# Side-chain swaps in an antibody Fv against a fungal acetyltransferase

The surface covered by this antibody Fv is largely helical, with a glycine-rich loop at one side, and it mixes hydrophobic side chains with charged ones. It belongs to a GNAT family acetyltransferase from Sordariomycetes. All structures and binding changes described here are computed, and none has been checked by measurement.

Target sequence: MTAISSHSNVPRLSFPRQSAPRFTARAARSLPTVAIVTTAAAFAEIAKNSSAMDPPFEVDGLTLSRANAEDVPAIKAIVTKAYTKYIDRIGKPPAPMTADYHVLITSHDVFVLKLPSTGDIVGSVVLKDDPGTNSVKINNLVVDTTVQGRGFGGFLMRYAEAFAKSRDRPALTLFTNAMMYENLTLYPKMGFMETERKSEDGYERVYFRKELS

Starting Fv: VH: DVQLQESGPSLVKPSQTLSLTCSVTGDSITDDLDSWIRKFPGNRLEYMGYVFDEEIIGYNPSLKSRISITRDTSKNQYYLDLNSVTTEDTATYYCANELDFYWGQGTLVTVSA VL: DIVLTQSPATLSVTPGNSVSLSCRASQSITDFLHWYQQKSHESPRLLIKYDGELASGIPSRFRGRGRGTRFRLSINSVETEDFGMYFCQQSGSKPDTFGGGTKLEIK

Here is the predicted structure of the unmutated complex.
Amino acid sequence: MTAISSHSNVPRLSFPRQSAPRFTARAARSLPTVAIVTTAAAFAEIAKNSSAMDPPFEVDGLTLSRANAEDVPAIKAIVTKAYTKYIDRIGKPPAPMTADYHVLITSHDVFVLKLPSTGDIVGSVVLKDDPGTNSVKINNLVVDTTVQGRGFGGFLMRYAEAFAKSRDRPALTLFTNAMMYENLTLYPKMGFMETERKSEDGYERVYFRKELS
Amino acid sequence: DVQLQESGPSLVKPSQTLSLTCSVTGDSITDDLDSWIRKFPGNRLEYMGYVFDEEIIGYNPSLKSRISITRDTSKNQYYLDLNSVTTEDTATYYCANELDFYWGQGTLVTVSA
Amino acid sequence: DIVLTQSPATLSVTPGNSVSLSCRASQSITDFLHWYQQKSHESPRLLIKYDGELASGIPSRFRGRGRGTRFRLSINSVETEDFGMYFCQQSGSKPDTFGGGTKLEIK
Repeated sequence: MTAISSHSNVPRLSFPRQSAPRFTARAARSLPTVAIVTTAAAFAEIAKNSSAMDPPFEVDGLTLSRANAEDVPAIKAIVTKAYTKYIDRIGKPPAPMTADYHVLITSHDVFVLKLPSTGDIVGSVVLKDDPGTNSVKINNLVVDTTVQGRGFGGFLMRYAEAFAKSRDRPALTLFTNAMMYENLTLYPKMGFMETERKSEDGYERVYFRKELS
Repeated sequence: DVQLQESGPSLVKPSQTLSLTCSVTGDSITDDLDSWIRKFPGNRLEYMGYVFDEEIIGYNPSLKSRISITRDTSKNQYYLDLNSVTTEDTATYYCANELDFYWGQGTLVTVSA
Repeated sequence: DIVLTQSPATLSVTPGNSVSLSCRASQSITDFLHWYQQKSHESPRLLIKYDGELASGIPSRFRGRGRGTRFRLSINSVETEDFGMYFCQQSGSKPDTFGGGTKLEIK
């Protein structure tokens, strides 16, 4: 399965704020550096009780919840918005666009990120504990393209790290399509190291691993 | 619509710290690789480094003892500090975002006594 | 560091003719090579990203081809606005590096 971020789709480390324009010209909002540290510190405090890494959480005014079947249409809508542009580049729909999210909810750990003001789902992450590689695999991480620039991707990535640590896994793993150049540029600079490239399931895939501290 | 604009001193004395600001309008500095690149006399370009967030920062190894890249998301700005400059640091300095490939206009900084 | 060697250093051409500029990498960078144009007193302008993807607003007379260690930028039927400096950049291995440039000038 593909792990991804949107591109316009890359993780966006932005903070919600309610008086600024959405994703366009951003007047200076109060987005203190402390908020990122606060998010990591908040997850570290929750992680002291390993069972507490199972949401729901309210962190930095965002709600993270385990996905249920009623969330599937919203998840698929976000995936469609985020991946449609890659169809021409890859020559067929990226794997996340054809995945069965009803199956994923039962076979993986699937979470949704919600805005407090509307309750809208703005992002999703699909995780799988992977003892064989001693890691947690990020199968899919996606943020609604209409609310990018607000840090939601980074929030989900930090949750994935905390989730892995709560499972005593020293690493995150993921793969992305070789034609998703934005991800291939971003992930190494986020501390992921390329481990493998291969053709599988009709896709050209690039595998990454990030050792957690 | 996206604009990046460098600002700071045009003249710096040797051994001082060169400090530049990149002001960004039209998009957030979050969720991109906010980078600095410089162009020396003679047209050689050098990638200096990037900031993605307070934990994800990377510097060109040739500069790592002297360079700091930071940001202030409340002002939608990011910054370059280059310590202990010499005349060899005379260059045009550009800010750029790497994922969307926008560049600032550049600012010439001369290092001379 | 990956060294990018651009050749020739200077290329003189009569408008209307076609040219090809070379960028050679010291190690494979797959297709993580980008091409920029820079005119006097301007910032670099992205022409091609990821070897073959034409940047928005760039005329189709520009074309990138290559993979691995050998890359070329072609300009079919050079126009007077095309004169200036051309740089390649790689983002396939840290740190990112740039070529030394090719000056395209009128013959």

Numbering runs sequentially along each chain and follows no antibody scheme. Binder residues carry the label VH or VL, and unlabelled residues belong to the target. Each variant is compared with the parent, the best design up to that point.

In the starting model, VH approaches Gly149 in the loop, Arg158, and the helical stretch from Thr185 to Met190. VL lies against Tyr181, Leu184 and neighboring residues. Both chains meet at Lys189.

## VH p.Tyr50Trp

This swap in CDR-H2 is computed to be unfavorable. In the parent, VH Tyr50 rests against Lys189 and hydrogen bonds to its backbone, whereas the variant yields no reliable binding geometry. Tryptophan remains aromatic, but it is bulkier and lacks the hydroxyl, so it probably cannot reproduce that arrangement.

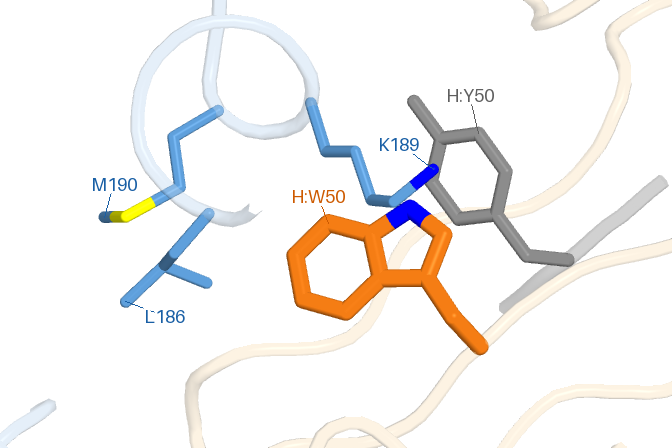
VH p.Tyr50Trp beside target Leu186, Lys189 and Met190, with the old side chain in gray, the new one in orange and target residues in blue. These views use one predicted model apiece and draw its polar contacts as dashes; the text counts only contacts that most of the models share.

## VH p.Leu33Lys

Predicted binding is greatly reduced by this CDR-H1 swap. VH Leu33 makes nonpolar contact with Leu186 and Lys189, and with lysine in its place the Fv cannot be positioned with confidence. A likely reason is that the swap brings a positive charge against a hydrophobic side chain and close to another lysine.

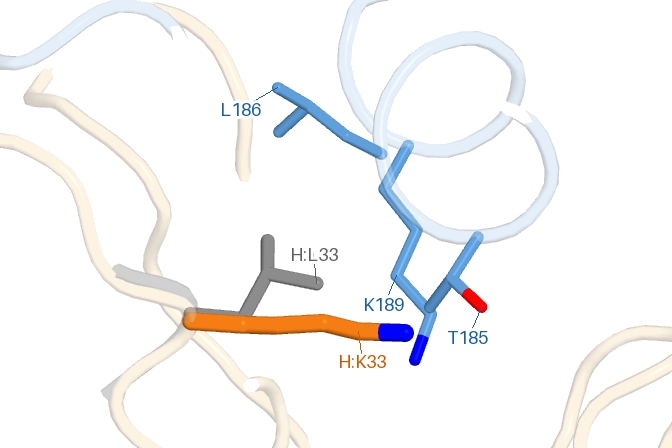
VH p.Leu33Lys laid onto the parent's pose, with target Thr185, Leu186 and Lys189.

## VH p.Thr30Ile + VL p.Thr30Tyr

Together these swaps are predicted to stabilize the complex, and the variant becomes the parent. In CDR-H1, VH Thr30 gives up a hydrogen bond to the Gly149 backbone, and the isoleucine lies against that glycine instead. In CDR-L1, VL Thr30 only grazes Arg197, while the longer tyrosine presses against it, a contact that suits an aromatic ring.

The Fv also shifts, and VL Glu53 gains a salt bridge with Arg89. Better packing is a plausible explanation, but neither swap is tested alone, so the credit cannot be divided.

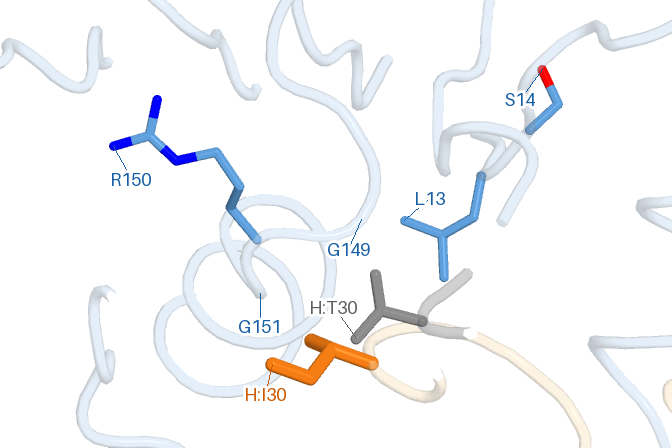
VH p.Thr30Ile near target Leu13, Ser14, Gly149, Arg150 and Gly151.

## VL p.Gly92Tyr

This variant comes out far behind in the prediction. VL Gly92, in CDR-L3, has no persistent contact with the target, and the tyrosine version has no dependable pose, so the contacts offer no explanation. The loop may need glycine's backbone freedom, or it may lack room for a ring.

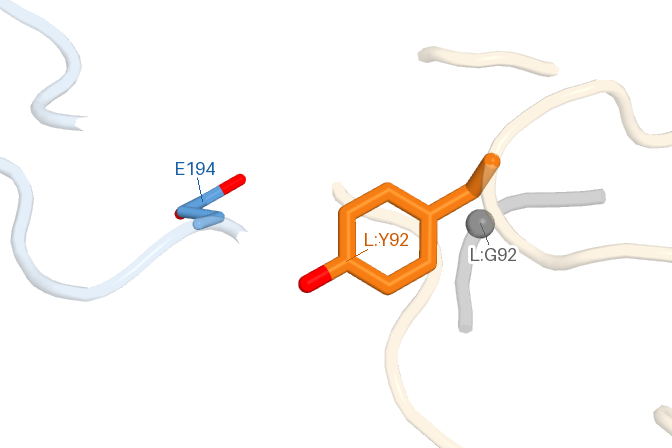
VL p.Gly92Tyr with target Glu194.

## VH p.Ser28Gly + VH p.Asp100Gly

The pair is expected to hurt badly. In the parent, VH Ser28 of CDR-H1 touches Gly149 and hydrogen bonds to its backbone, while VH Asp100 of CDR-H3 has no regular partner on the target. The variant's placement is uncertain. Removing the serine hydroxyl could cost an anchor, and glycine could loosen either loop, but these effects cannot be separated.

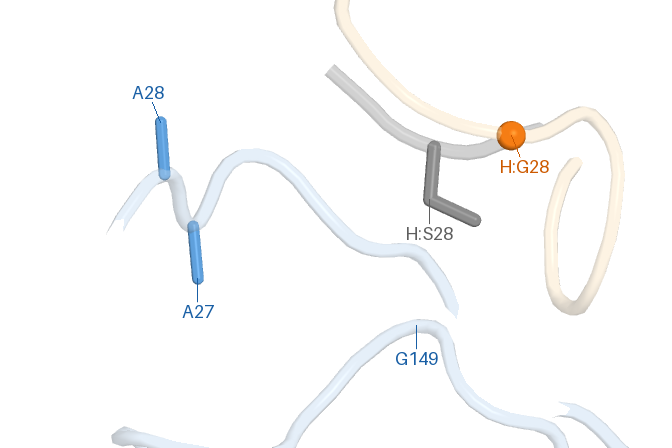
VH p.Ser28Gly near target Ala27, Ala28 and Gly149.

## VH p.Ile56Glu

Glutamate at this CDR-H2 position is predicted to destabilize the complex severely. VH Ile56 nestles against Arg158 and Met190, and no trustworthy pose emerges without it here. An acid might seem a good partner for the arginine, but VH Asp53 and VH Glu55 already fill that role. Another carboxylate probably crowds like charges together while removing nonpolar cover from Met190.

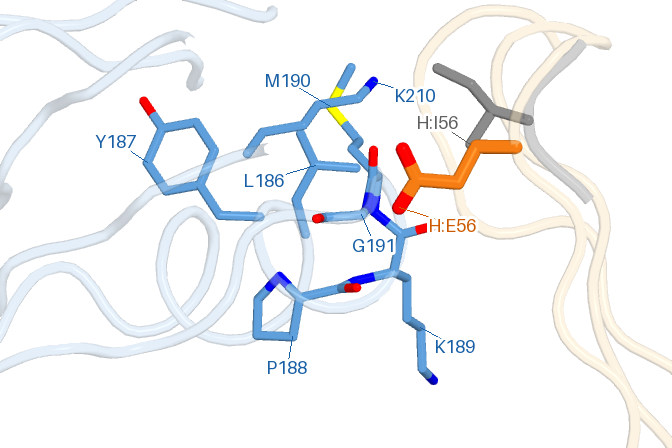
VH p.Ile56Glu laid onto the parent's pose, with target Leu186 through Gly191 and Lys210.

## VH p.Asp100Lys

Predicted binding is improved by this charge reversal in CDR-H3, and the lysine is carried forward. The pose shifts, yet neither aspartate nor lysine holds a lasting contact with the target. An indirect effect on loop shape or overall charge is possible, but the contacts do not account for the gain.

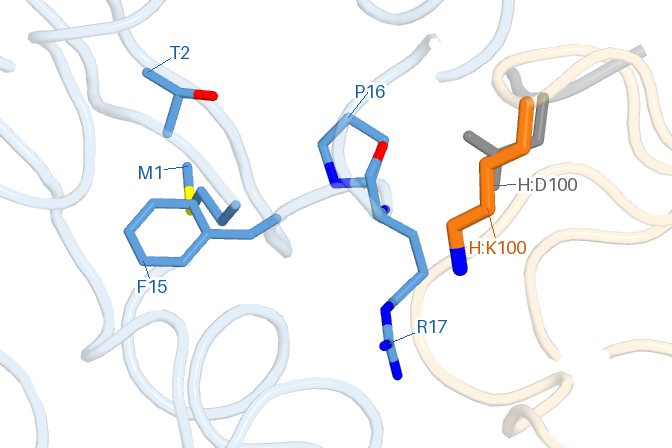
VH p.Asp100Lys with target Met1, Thr2, Phe15, Pro16 and Arg17.

## VH p.Asp31Gln + VH p.Asp32Gln

These neighboring CDR-H1 swaps are computed to be strongly unfavorable. In the parent, VH Asp31 sits against Gly151 and hydrogen bonds to the backbone of Gly151 and Gly154, whereas VH Asp32 does not engage the target consistently. The variant fails to settle into a well-defined pose.

Backbone amides at the start of a helix often welcome a carboxylate, and the longer, neutral glutamine may be a poor substitute. The swap at VH position 32 could also contribute by altering the loop.

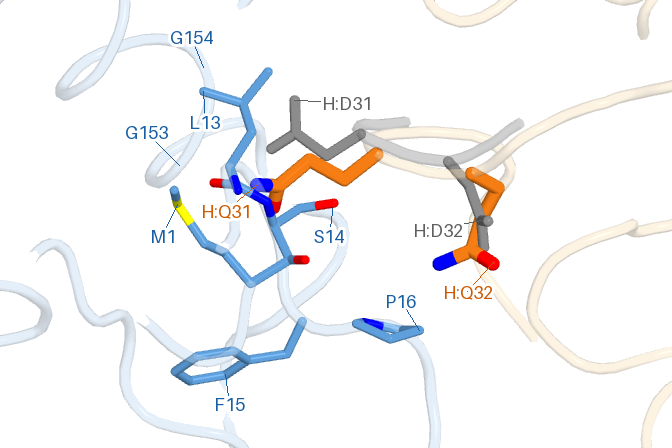
VH p.Asp31Gln + VH p.Asp32Gln laid onto the parent's pose, with target Met1, Leu13 through Pro16, Gly153 and Gly154.

## VH p.Ile56Val

With valine, predicted binding is essentially unchanged, and the parent is retained. The shorter side chain still touches Met190 but no longer reaches Arg158. As the Fv shifts, VH Asp31 loses its hydrogen bond to Gly154, and VH Leu99 loses contact with Glu182. Set beside the glutamate variant, this suggests that nonpolar character matters more here than exact size.

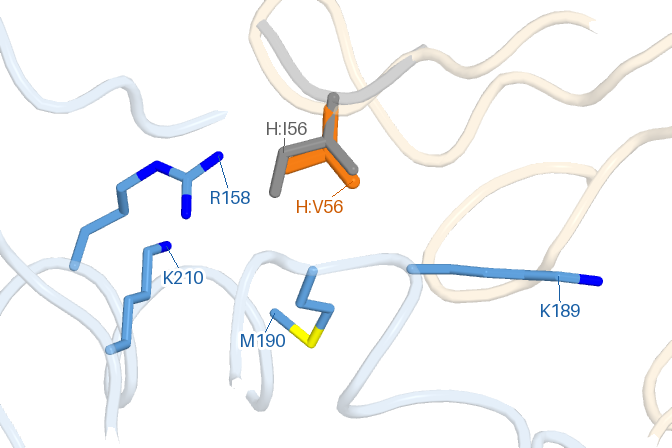
VH p.Ile56Val with target Arg158, Lys189, Met190 and Lys210.

## VH p.Ser28Leu + VH p.Lys100Trp

The prediction puts this combination well behind the parent, with no convincing placement on the target. Leucine lacks the hydroxyl that VH Ser28 can offer the Gly149 backbone, and tryptophan adds bulk where VH Lys100 has no steady target contact. Both variants lacking the serine fare poorly, but both also alter VH position 100, so either site could be responsible.

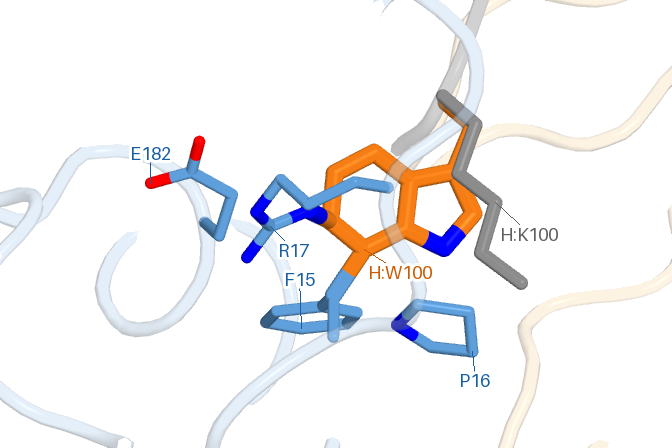
VH p.Lys100Trp near target Phe15, Pro16, Arg17 and Glu182.

## VH p.Asp31His + VL p.Glu53Met

A large destabilization of the complex is predicted for this pair. The Fv adopts a different pose, in which VH His31 lies against Phe15 and Arg17, replacing the aspartate's hydrogen bonds to Gly151 and Gly154. In CDR-L2, VL Met53 touches Tyr181, and the glutamate's salt bridge with Arg89 is gone. The new contacts apparently do not compensate, although the loss cannot be assigned to one swap.

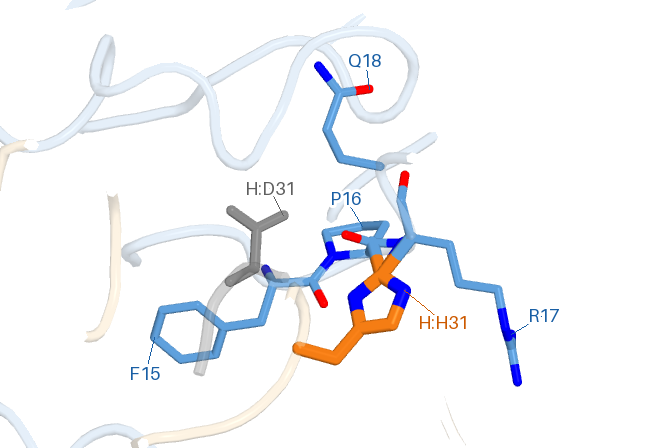
VH p.Asp31His, with the parent laid onto the variant's pose, beside target Phe15, Pro16, Arg17 and Gln18.

## VL p.Tyr50Asp

This CDR-L2 swap is expected to hurt. Both tyrosine and aspartate touch Tyr181, but a small carboxylate offers much less surface than a ring, and it may be repelled by nearby Glu182.

The pose shifts, so that VL Asp31 loses its hydrogen bond to Tyr181, VL Phe32 loses contact with that ring, and VL Tyr30 loses a hydrogen bond to Arg197. VH Leu33 gains contact with Thr185. The weakened hold on Tyr181 is the likeliest cause.

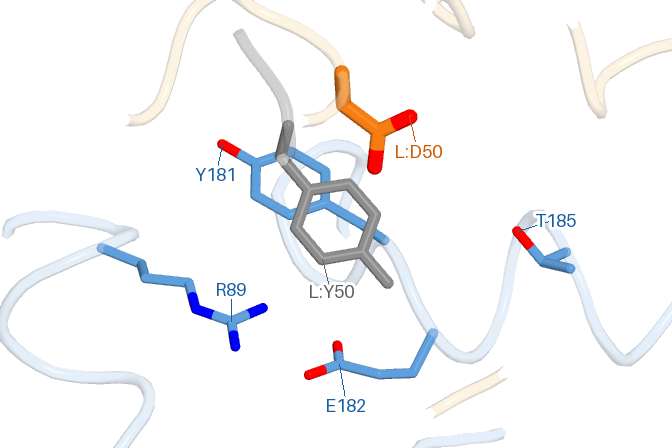
VL p.Tyr50Asp with target Arg89, Tyr181, Glu182 and Thr185.

## VL p.Glu53Ile

Isoleucine is computed to be about neutral, so the parent stays. It cannot form the glutamate's salt bridge, but it still touches Arg89 and also reaches Tyr181. With the accompanying shift, VH Leu99 leaves Glu182, and the hydrogen bond from VL Tyr30 to Arg197 is lost.

Packing seems able to replace the ion pair. This points toward VH p.Asp31His as the more damaging partner of VL p.Glu53Met, though methionine need not behave like isoleucine.

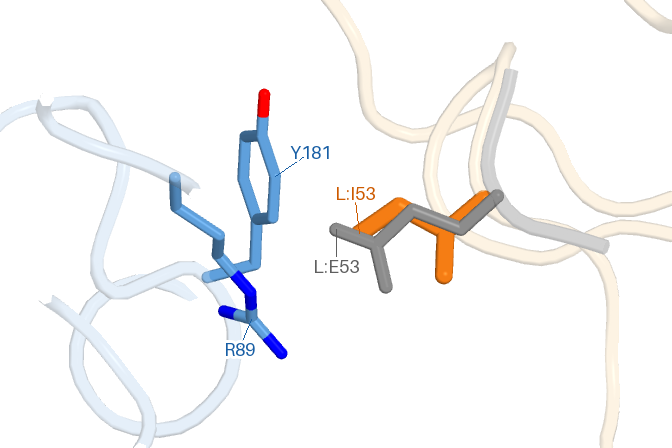
VL p.Glu53Ile with target Arg89 and Tyr181.

## VL p.Phe32Leu

This CDR-L1 variant comes out ahead in the prediction and becomes the parent. Leucine keeps the phenylalanine's contacts with Tyr181 and Leu184. After a shift in pose, VL Ser91 touches and hydrogen bonds to Thr185, and VL Lys94 lies against Pro188. The smaller side chain may let CDR-L3 settle closer, outweighing the loss of hydrogen bonds from VH Tyr47 to Lys189 and from VL Tyr30 to Arg197.

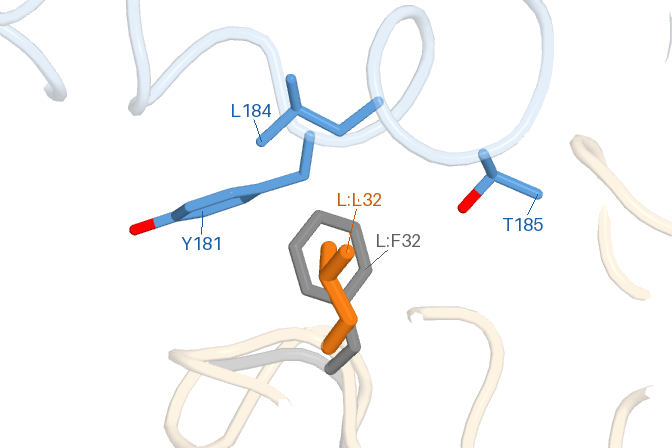
VL p.Phe32Leu with target Tyr181, Leu184 and Thr185.

## The resulting Fv

The best design carries VH p.Thr30Ile + VH p.Asp100Lys + VL p.Thr30Tyr + VL p.Phe32Leu. Its predicted binding is greatly improved over the start, and its interface is modelled with confidence.

Final Fv: VH: DVQLQESGPSLVKPSQTLSLTCSVTGDSIIDDLDSWIRKFPGNRLEYMGYVFDEEIIGYNPSLKSRISITRDTSKNQYYLDLNSVTTEDTATYYCANELKFYWGQGTLVTVSA VL: DIVLTQSPATLSVTPGNSVSLSCRASQSIYDLLHWYQQKSHESPRLLIKYDGELASGIPSRFRGRGRGTRFRLSINSVETEDFGMYFCQQSGSKPDTFGGGTKLEIK

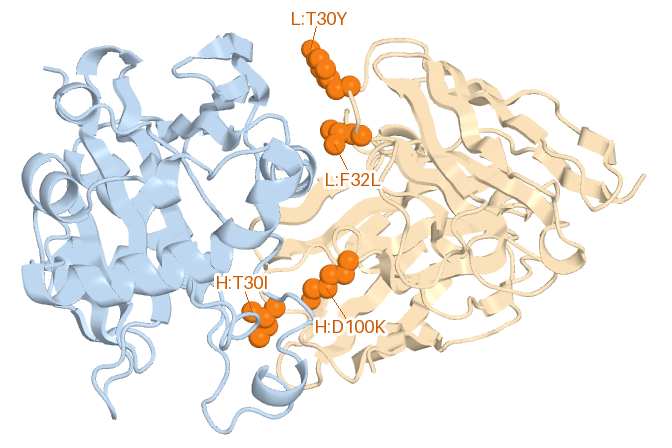
The whole final complex, with the target in pale blue, the binder in pale orange and side chains that differ from the start as orange spheres.

## What the predictions favor on this surface

The helical stretch from Tyr181 to Met190 carries much of the interface. The predictions favor nonpolar side chains against it: leucine at VH 33, isoleucine or valine at VH 56, and leucine over phenylalanine at VL 32. Tyrosine is preferred to tryptophan at VH 50 and to aspartate at VL 50.

Acidic residues pair with the target's basic ones throughout: VH Glu98 and VL Asp96 with Lys189, and VH Asp53 and VH Glu55 with Arg158. These positions are not varied, so their importance is inferred from the models. VL 53, facing Arg89, accepts either glutamate or isoleucine.

The glycine-rich segment from Gly149 to Gly154 appears to suit short hydrogen-bonding side chains at VH 28 and VH 31, although the evidence comes from paired swaps. Isoleucine at VH 30 and tyrosine at VL 30 are favored as a pair, and lysine is favored over aspartate at VH 100 for reasons that remain unclear.

The predictions argue against charge at the nonpolar contacts, a ring in place of VL Gly92, and swaps that give up hydrogen bonds from VH Asp31 or VH Tyr50 to the target backbone altogether.